# Antibody side chains against acyl carrier protein

Target, acyl carrier protein: MDERFLKVTAIISEQLDVDIEKITLETSLIDDLEADSLDVVELIMAFEDEFGTKIDETALENIQTVDDIINAIS

Starting antibody Fv, numbered sequentially along each chain: VH: QVQLVQSGAEVKKPGASVKVSCKASGYNFTSHFIHWVRQAPGQGLEWMGRIMTIYGDTKYAPRLQDRVTMTRDTSTSTVYMELSSLRSEDTAVYYCARRSRDKKFYWGQGTTVTVSS VL: DVVMTQSPLSLPVTLGQPASISCKSSQSLLKYFGITLLNWFQQRPGQSPRRLIYWVSNRVSGVPDRFSGSGSGTDFTLKISRVEAEDVGVYYCMQELNGPYTFGQGTRLEIK

Modelled complex:
Amino acid sequence: MDERFLKVTAIISEQLDVDIEKITLETSLIDDLEADSLDVVELIMAFEDEFGTKIDETALENIQTVDDIINAIS
Amino acid sequence: QVQLVQSGAEVKKPGASVKVSCKASGYNFTSHFIHWVRQAPGQGLEWMGRIMTIYGDTKYAPRLQDRVTMTRDTSTSTVYMELSSLRSEDTAVYYCARRSRDKKFYWGQGTTVTVSS
Amino acid sequence: DVVMTQSPLSLPVTLGQPASISCKSSQSLLKYFGITLLNWFQQRPGQSPRRLIYWVSNRVSGVPDRFSGSGSGTDFTLKISRVEAEDVGVYYCMQELNGPYTFGQGTRLEIK
Repeated sequence: MDERFLKVTAIISEQLDVDIEKITLETSLIDDLEADSLDVVELIMAFEDEFGTKIDETALENIQTVDDIINAIS
Repeated sequence: QVQLVQSGAEVKKPGASVKVSCKASGYNFTSHFIHWVRQAPGQGLEWMGRIMTIYGDTKYAPRLQDRVTMTRDTSTSTVYMELSSLRSEDTAVYYCARRSRDKKFYWGQGTTVTVSS
Repeated sequence: DVVMTQSPLSLPVTLGQPASISCKSSQSLLKYFGITLLNWFQQRPGQSPRRLIYWVSNRVSGVPDRFSGSGSGTDFTLKISRVEAEDVGVYYCMQELNGPYTFGQGTRLEIK
């Protein structure tokens, strides 16, 4: 959990140009970080590469927050 | 404005090591990875690896992982790339780079490393 | 590793004429959701590389509209509709599907 959170937030910070200290489990990609659909796709690909997992399209549609991402890569 | 400034050119003998620095300014250093890419004369670009500057976590290209080490010093906003057991084929220009949200990269000016027998 | 193969490797072009560069990958670059992870980079003489095109056909901000990309699967093309003097340099395709990311050998564009 902690390691996944740390890496997920680092990737989000890198790709969306956001200060990492402002990202929490409750942070919304779209509402809080203003990610568009291309941003979300690029983030998902980065998470799959980092964690060696695949996130299917159905799971992607349910992702709103950082916590959702953590659950999807578990 | 984002700047990446690299250390100067190096001439090395086979079997030696080289350590190239990349000093970042104009942004929050810990919010971005630093990537390293090299370009041998007459060859394409080769991605070498990246470092998460906040945690020091690294990921290296498999072909180089036994010889490359990347580190950072957050107090000086500087990343280092060290390549050991140098060979003539390691002669290249070495670039550090940072991704940008607008799909661009910010590149350092490049560091020429020459390995000659 | 995914092998990226460019042709031609040298491309002399008359100023104002079109140019076309081919790139082939050793495997499909298609990801889920219909996205194809092929990029084009330009490196002008004495300069660092810059990204021109991401995901086959999307121009990076500030790239002139005379540059366009196309292709699918394993076959990709970069086109310059009218070559200008500032377009001299080396052009690389690059795949982002799998790490390590890999580049083509480069295509050197020159004004003849």

Every structure, gain, loss and neutral result described here was computed rather than measured.

## 1. Heavy-chain F33A + Y55L

Predicted binding was essentially unchanged from the starting design, which remained the template. Heavy-chain Phe33 had rested against target Ala10, Ile11 and Glu14, whereas alanine only grazed Glu14. Heavy-chain Leu55 kept the tyrosine's contact with target Leu6 and traded Ala10 for Glu3 and Lys7. One swap may have offset the other.

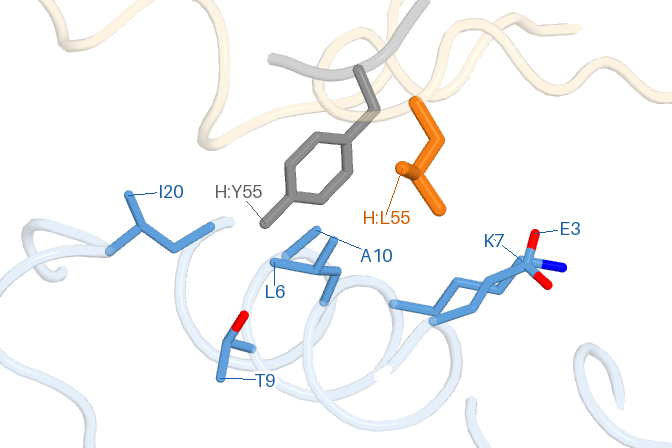
Heavy-chain Y55L near target Glu3, Leu6, Lys7 and Ala10, with the old side chain gray, the new one orange and target residues blue. Only one of the repeated predictions is pictured each time, with dashes for its possible hydrogen bonds; the text follows the consensus of the predictions, so the two can differ.

## 2. Heavy-chain S31Y + H32Q

This mutant underperformed the template in silico. Heavy-chain Ser31 had hydrogen-bonded to target Ser13 and Glu14, and heavy-chain His32 to Glu14 and Asp17. Tyrosine instead leaned on target Ser13 and Ile20, while glutamine hardly reached Glu14. Added bulk apparently did not replace the polar network.

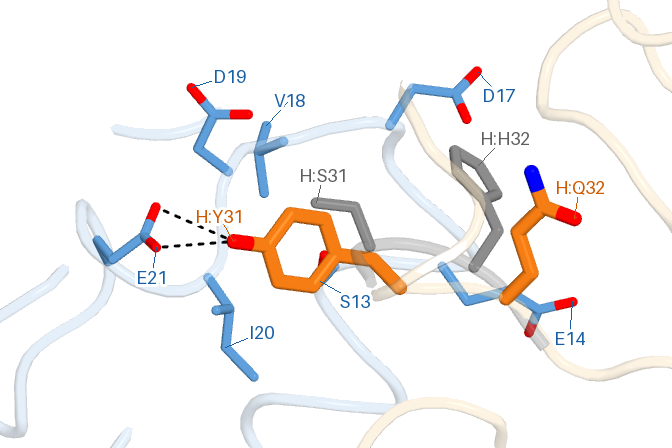
Heavy-chain S31Y + H32Q beside target Ser13, Glu14, Asp17 and Ile20.

## 3. Heavy-chain F33A + R101K

The pair came out far behind in the prediction. Heavy-chain Arg101 had formed a salt bridge with target Asp39 and hydrogen bonds to the backbone of Leu16, Leu33 and Glu34. The mutant could not be placed reliably, so its contacts were unknown. Since F33A had been tolerated in mutant 1, suspicion fell on lysine, which lacks arginine's broad array of hydrogen-bond donors, although that swap was not isolated.

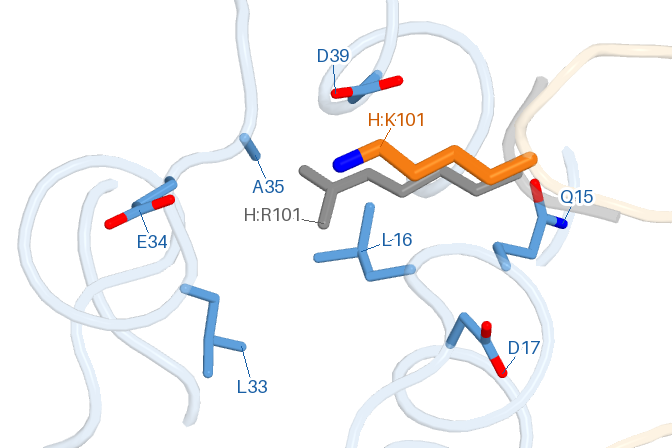
Heavy-chain R101K with target Leu16, Leu33, Glu34 and Asp39.

## 4. Heavy-chain S31T + K59R + light-chain I35M

These swaps were computed to be about neutral, and the template stayed. Heavy-chain Thr31 kept the serine's backbone hydrogen bonds but lost its side-chain bond to target Ser13. Heavy-chain Arg59 added a salt bridge to target Glu50, and light-chain Met35 reached target Leu38 as well as Val41. The extra contacts brought no net advantage.

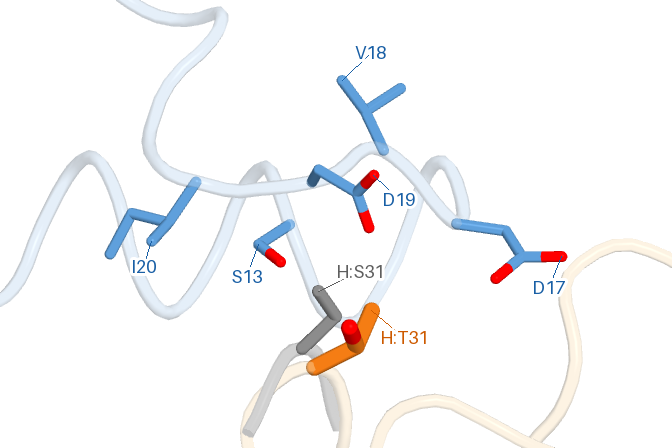
Heavy-chain S31T near target Ser13 and Asp17.

## 5. Heavy-chain N28G + Y55F

The mutant finished roughly level in the prediction and was not adopted. Heavy-chain Gly28 gave up the asparagine's hydrogen bond to target Asp19. Heavy-chain Phe55 still lay against target Leu6 and Ala10 and added Lys7, suggesting that the tyrosine hydroxyl was dispensable.

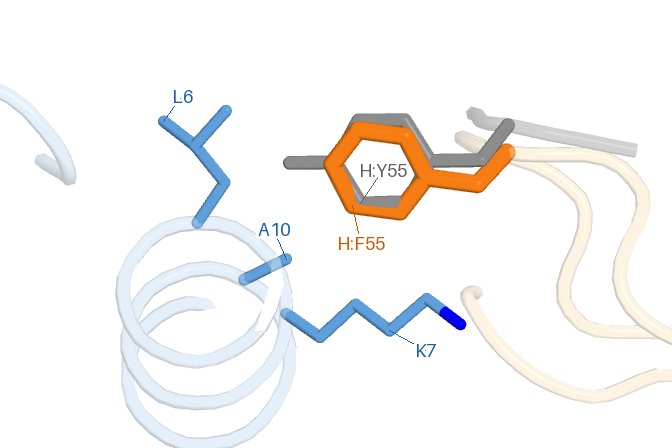
Heavy-chain Y55F by target Leu6, Lys7 and Ala10, with the old binder superimposed on the new pose.

## 6. Heavy-chain R98N + light-chain F33V

This combination was expected to reduce affinity. Heavy-chain Arg98 had only brushed target Asp17, and asparagine made no lasting contact. Light-chain Val33 gained a backbone hydrogen bond to target Glu57 but lost the phenylalanine's contact with Leu60. Less positive charge near an acidic target, or less hydrophobic coverage, could have been responsible.

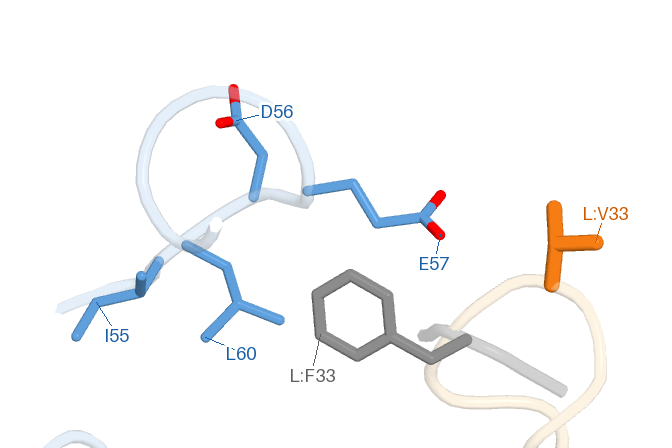
Light-chain F33V near target Glu57 and Leu60.

## 7. Light-chain Y32R + F33Y

Predicted binding was greatly improved, and this mutant became the template. Light-chain Tyr32 had scarcely met target Lys54. Arginine lay against it, formed salt bridges with target Glu48 and Glu57, and hydrogen-bonded to the Ile55 backbone.

Light-chain Tyr33 kept target Leu60 and exchanged Glu57 for Val41, Ile44 and Met45, a hydrophobic helix face suited to an aromatic ring. Both charge pairing and burial plausibly helped, but their shares could not be separated.

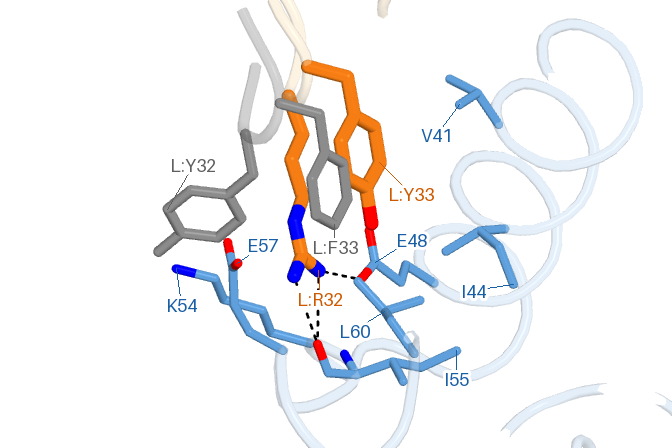
Light-chain Y32R + F33Y among target Val41, Ile44, Glu48, Lys54, Glu57 and Leu60.

## 8. Heavy-chain I54V + Y55I + light-chain K31S

The triple mutant outperformed the template in silico and replaced it. Heavy-chain Val54 preserved the contact with target Ile20, while heavy-chain Ile55 touched target Leu6 and Lys7 instead of Leu6 and Ala10. Light-chain Ser31 lost the lysine's salt bridge to target Asp49 and most of its contact with Met45. These contacts did not readily explain the gain.

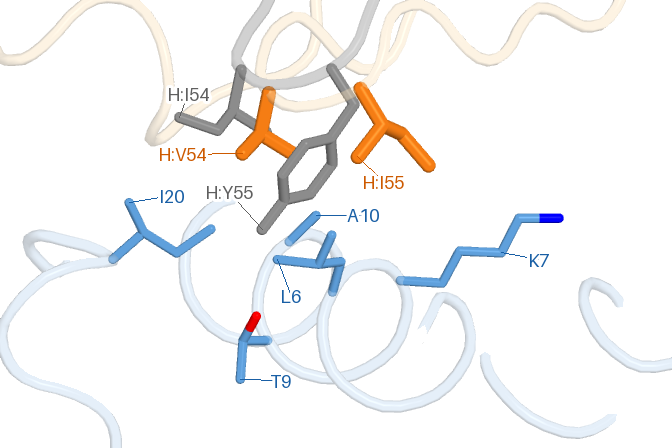
Heavy-chain I54V + Y55I beside target Leu6, Lys7, Ala10 and Ile20.

## 9. Heavy-chain F33S + R99L

These swaps were computed to be unfavorable. Heavy-chain Ser33 left behind the ring's contacts with target Ala10 and Ile11 and only skimmed Glu14. Heavy-chain Leu99 sat against target Glu14 but could not reproduce arginine's salt bridge to Glu42. Either loss may have mattered.

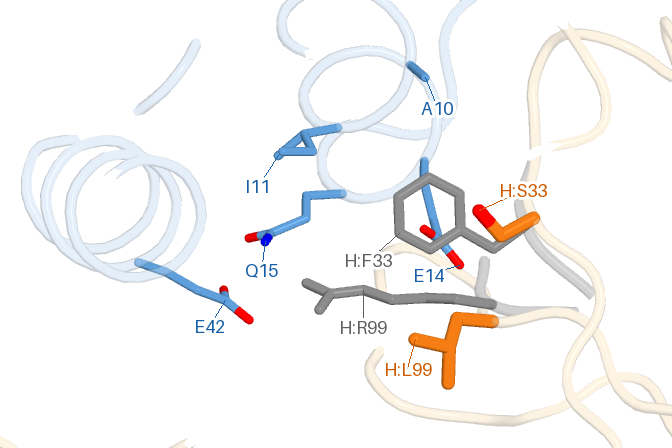
Heavy-chain F33S + R99L near target Ala10, Ile11, Glu14 and Glu42.

## 10. Heavy-chain R50Y + S100E

Predicted binding hardly moved, so the template was kept. Heavy-chain Tyr50 lost the arginine's salt bridge to target Glu50. Heavy-chain position 100 stayed at the fringe of target Asp17 as either serine or glutamate. That salt bridge therefore seemed nonessential here.

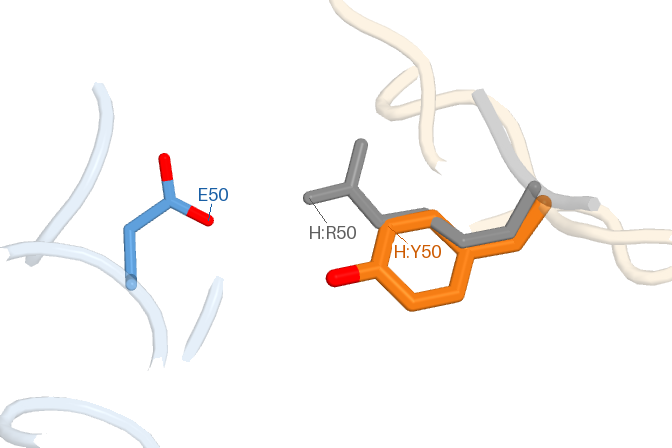
Heavy-chain R50Y next to target Glu50.

## 11. Heavy-chain F33S + R99F

In silico, this mutant underperformed by a wide margin. Heavy-chain Ser33 again withdrew from target Ala10 and Ile11, and heavy-chain Phe99 rested on target Glu14 with the Glu42 salt bridge gone. Only position 99 differed from mutant 9, suggesting that a rigid ring fitted this polar site less well than leucine.

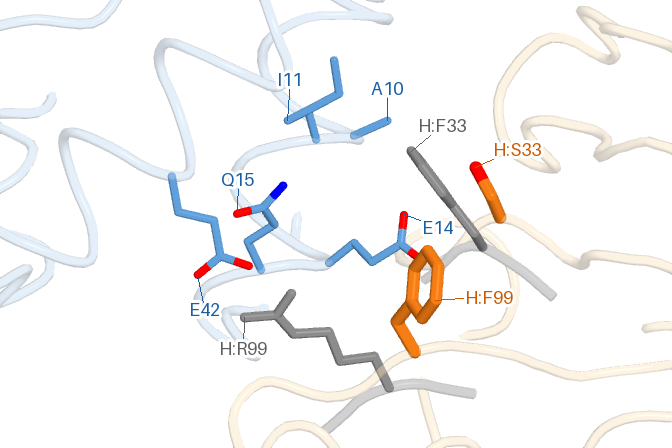
Heavy-chain F33S + R99F with target Ala10, Ile11, Glu14 and Glu42.

## 12. Heavy-chain I55M + F105I

The pair came out ahead in the prediction and was carried forward as the template. Heavy-chain Met55, longer and more flexible than isoleucine, reached target Glu3 in addition to Leu6 and Lys7. Heavy-chain position 105 had no stable target contact before or after, so any effect there was probably indirect. Heavy-chain Arg99 also switched its salt bridge from target Glu42 to Glu14. Neither swap could be credited alone.

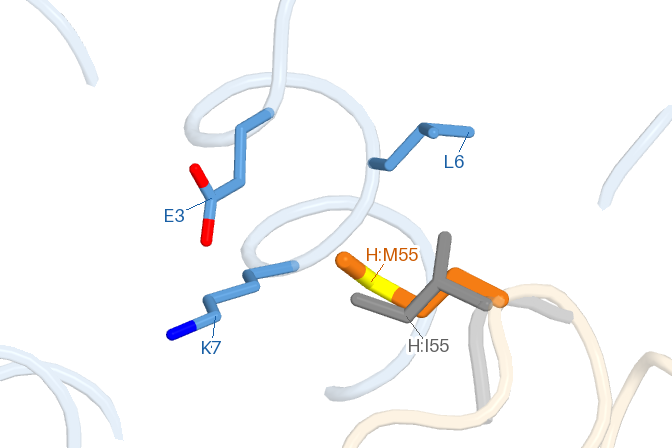
Heavy-chain I55M beside target Glu3, Leu6 and Lys7.

## 13. Heavy-chain N28H + light-chain L37M

Affinity was expected to stay about the same, and the template stood. Heavy-chain His28 replaced hydrogen bonds to target Asp19 and Glu21 with simple contact against Asp19. Light-chain Met37 touched target Met45 as leucine had, consistent with a conservative hydrophobic swap.

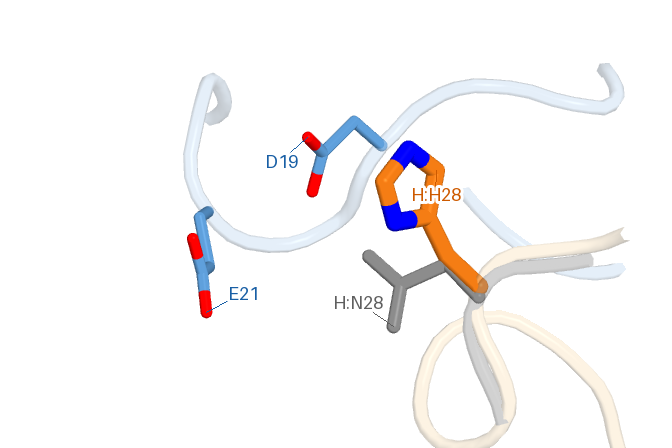
Heavy-chain N28H near target Asp19 and Glu21.

## 14. Heavy-chain S31T + S100P

Predicted binding was reduced. Heavy-chain Thr31 traded the serine's hydrogen bond to the target Ile20 backbone for one to Asp19, and heavy-chain Pro100 lost a marginal contact with target Asp17. Because S31T had been tolerated in mutant 4, proline's restriction of the loop backbone was a plausible, unproven cause.

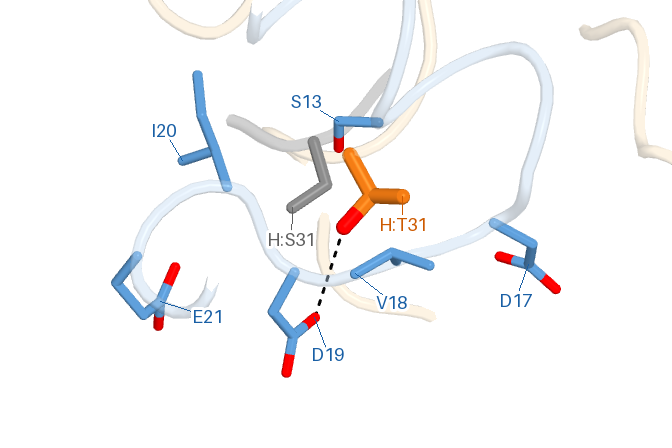
Heavy-chain S31T among target Ser13, Asp17, Asp19 and Ile20.

## 15. Heavy-chain R99S + light-chain R32E

The computed effect was about neutral, and neither swap was kept. Heavy-chain Ser99 lost the salt bridge to target Glu14. Light-chain Arg32 had paired with target Glu48 while lying near the like-charged Lys54. Glutamate reversed this, pairing with Lys54 and facing Glu48. Having neighbors of both signs may explain why the position accepted either charge.

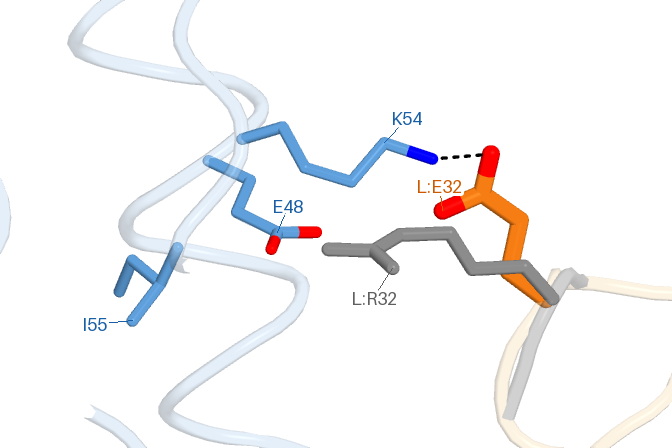
Light-chain R32E near target Glu48 and Lys54.

## 16. Heavy-chain F33Q + R101Y + light-chain L37V

This mutant fell behind the template in the prediction. Heavy-chain Gln33 only grazed target Ile11 and Glu14. Heavy-chain Tyr101 still touched target Asp17 but lost Gln15, Leu16 and the Asp39 salt bridge. The shorter light-chain Val37 hardly reached target Met45. All three sites lost contact, so the cause could not be assigned to one.

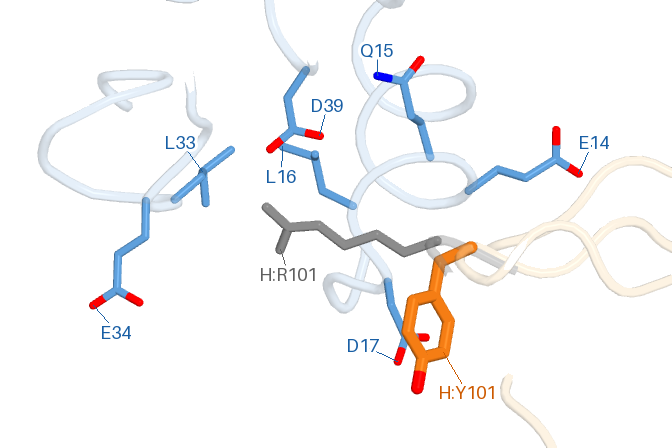
Heavy-chain R101Y with target Gln15, Leu16, Asp17 and Asp39.

## What the predictions favored

The best design was mutant 12, computed to be far ahead of the start. It carried heavy-chain I54V + Y55M + F105I and light-chain K31S + Y32R + F33Y, and its interface was modelled with confidence.

Final sequence: VH: QVQLVQSGAEVKKPGASVKVSCKASGYNFTSHFIHWVRQAPGQGLEWMGRIMTVMGDTKYAPRLQDRVTMTRDTSTSTVYMELSSLRSEDTAVYYCARRSRDKKIYWGQGTTVTVSS VL: DVVMTQSPLSLPVTLGQPASISCKSSQSLLSRYGITLLNWFQQRPGQSPRRLIYWVSNRVSGVPDRFSGSGSGTDFTLKISRVEAEDVGVYYCMQELNGPYTFGQGTRLEIK

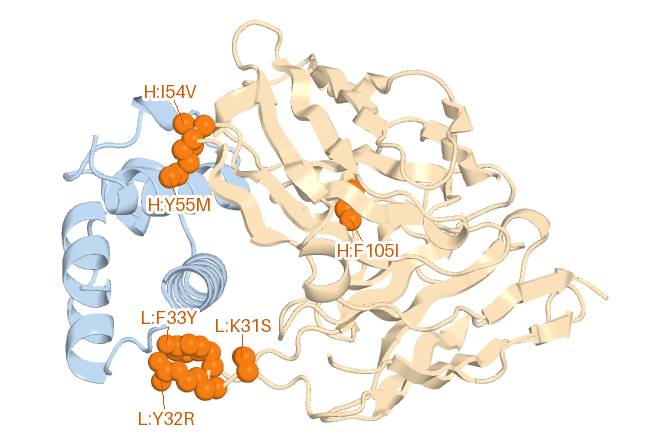
The whole final complex, with the target pale blue, the binder pale orange and side chains that differ from the start as orange spheres.

The predictions favored hydrophobic side chains against the target's helices. Light-chain Tyr33 covered target Val41, Ile44, Met45 and Leu60, and arrived with light-chain Arg32 in the largest gain. Heavy-chain Phe33 covered target Ala10 and Ile11. Heavy-chain position 55 accepted several hydrophobic residues against target Leu6, with methionine in the best design.

They also favored polar partners for the acidic surface, notably heavy-chain Arg101 at target Asp39, and heavy-chain Ser31 and His32 along target Ser13, Glu14 and Asp17. Not every positive charge appeared necessary, since heavy-chain Arg50, heavy-chain Arg99 and light-chain Arg32 were each replaced in a neutral mutant.

Because swaps always came in groups, the warnings were inferences. The predictions argued against replacing heavy-chain Arg101, disrupting the hydrogen bonds at heavy-chain positions 31 and 32 together, shrinking light-chain position 33, or placing proline at heavy-chain position 100. They also disfavored removing the heavy-chain Phe33 ring while putting a bulky hydrophobic residue at heavy-chain position 99.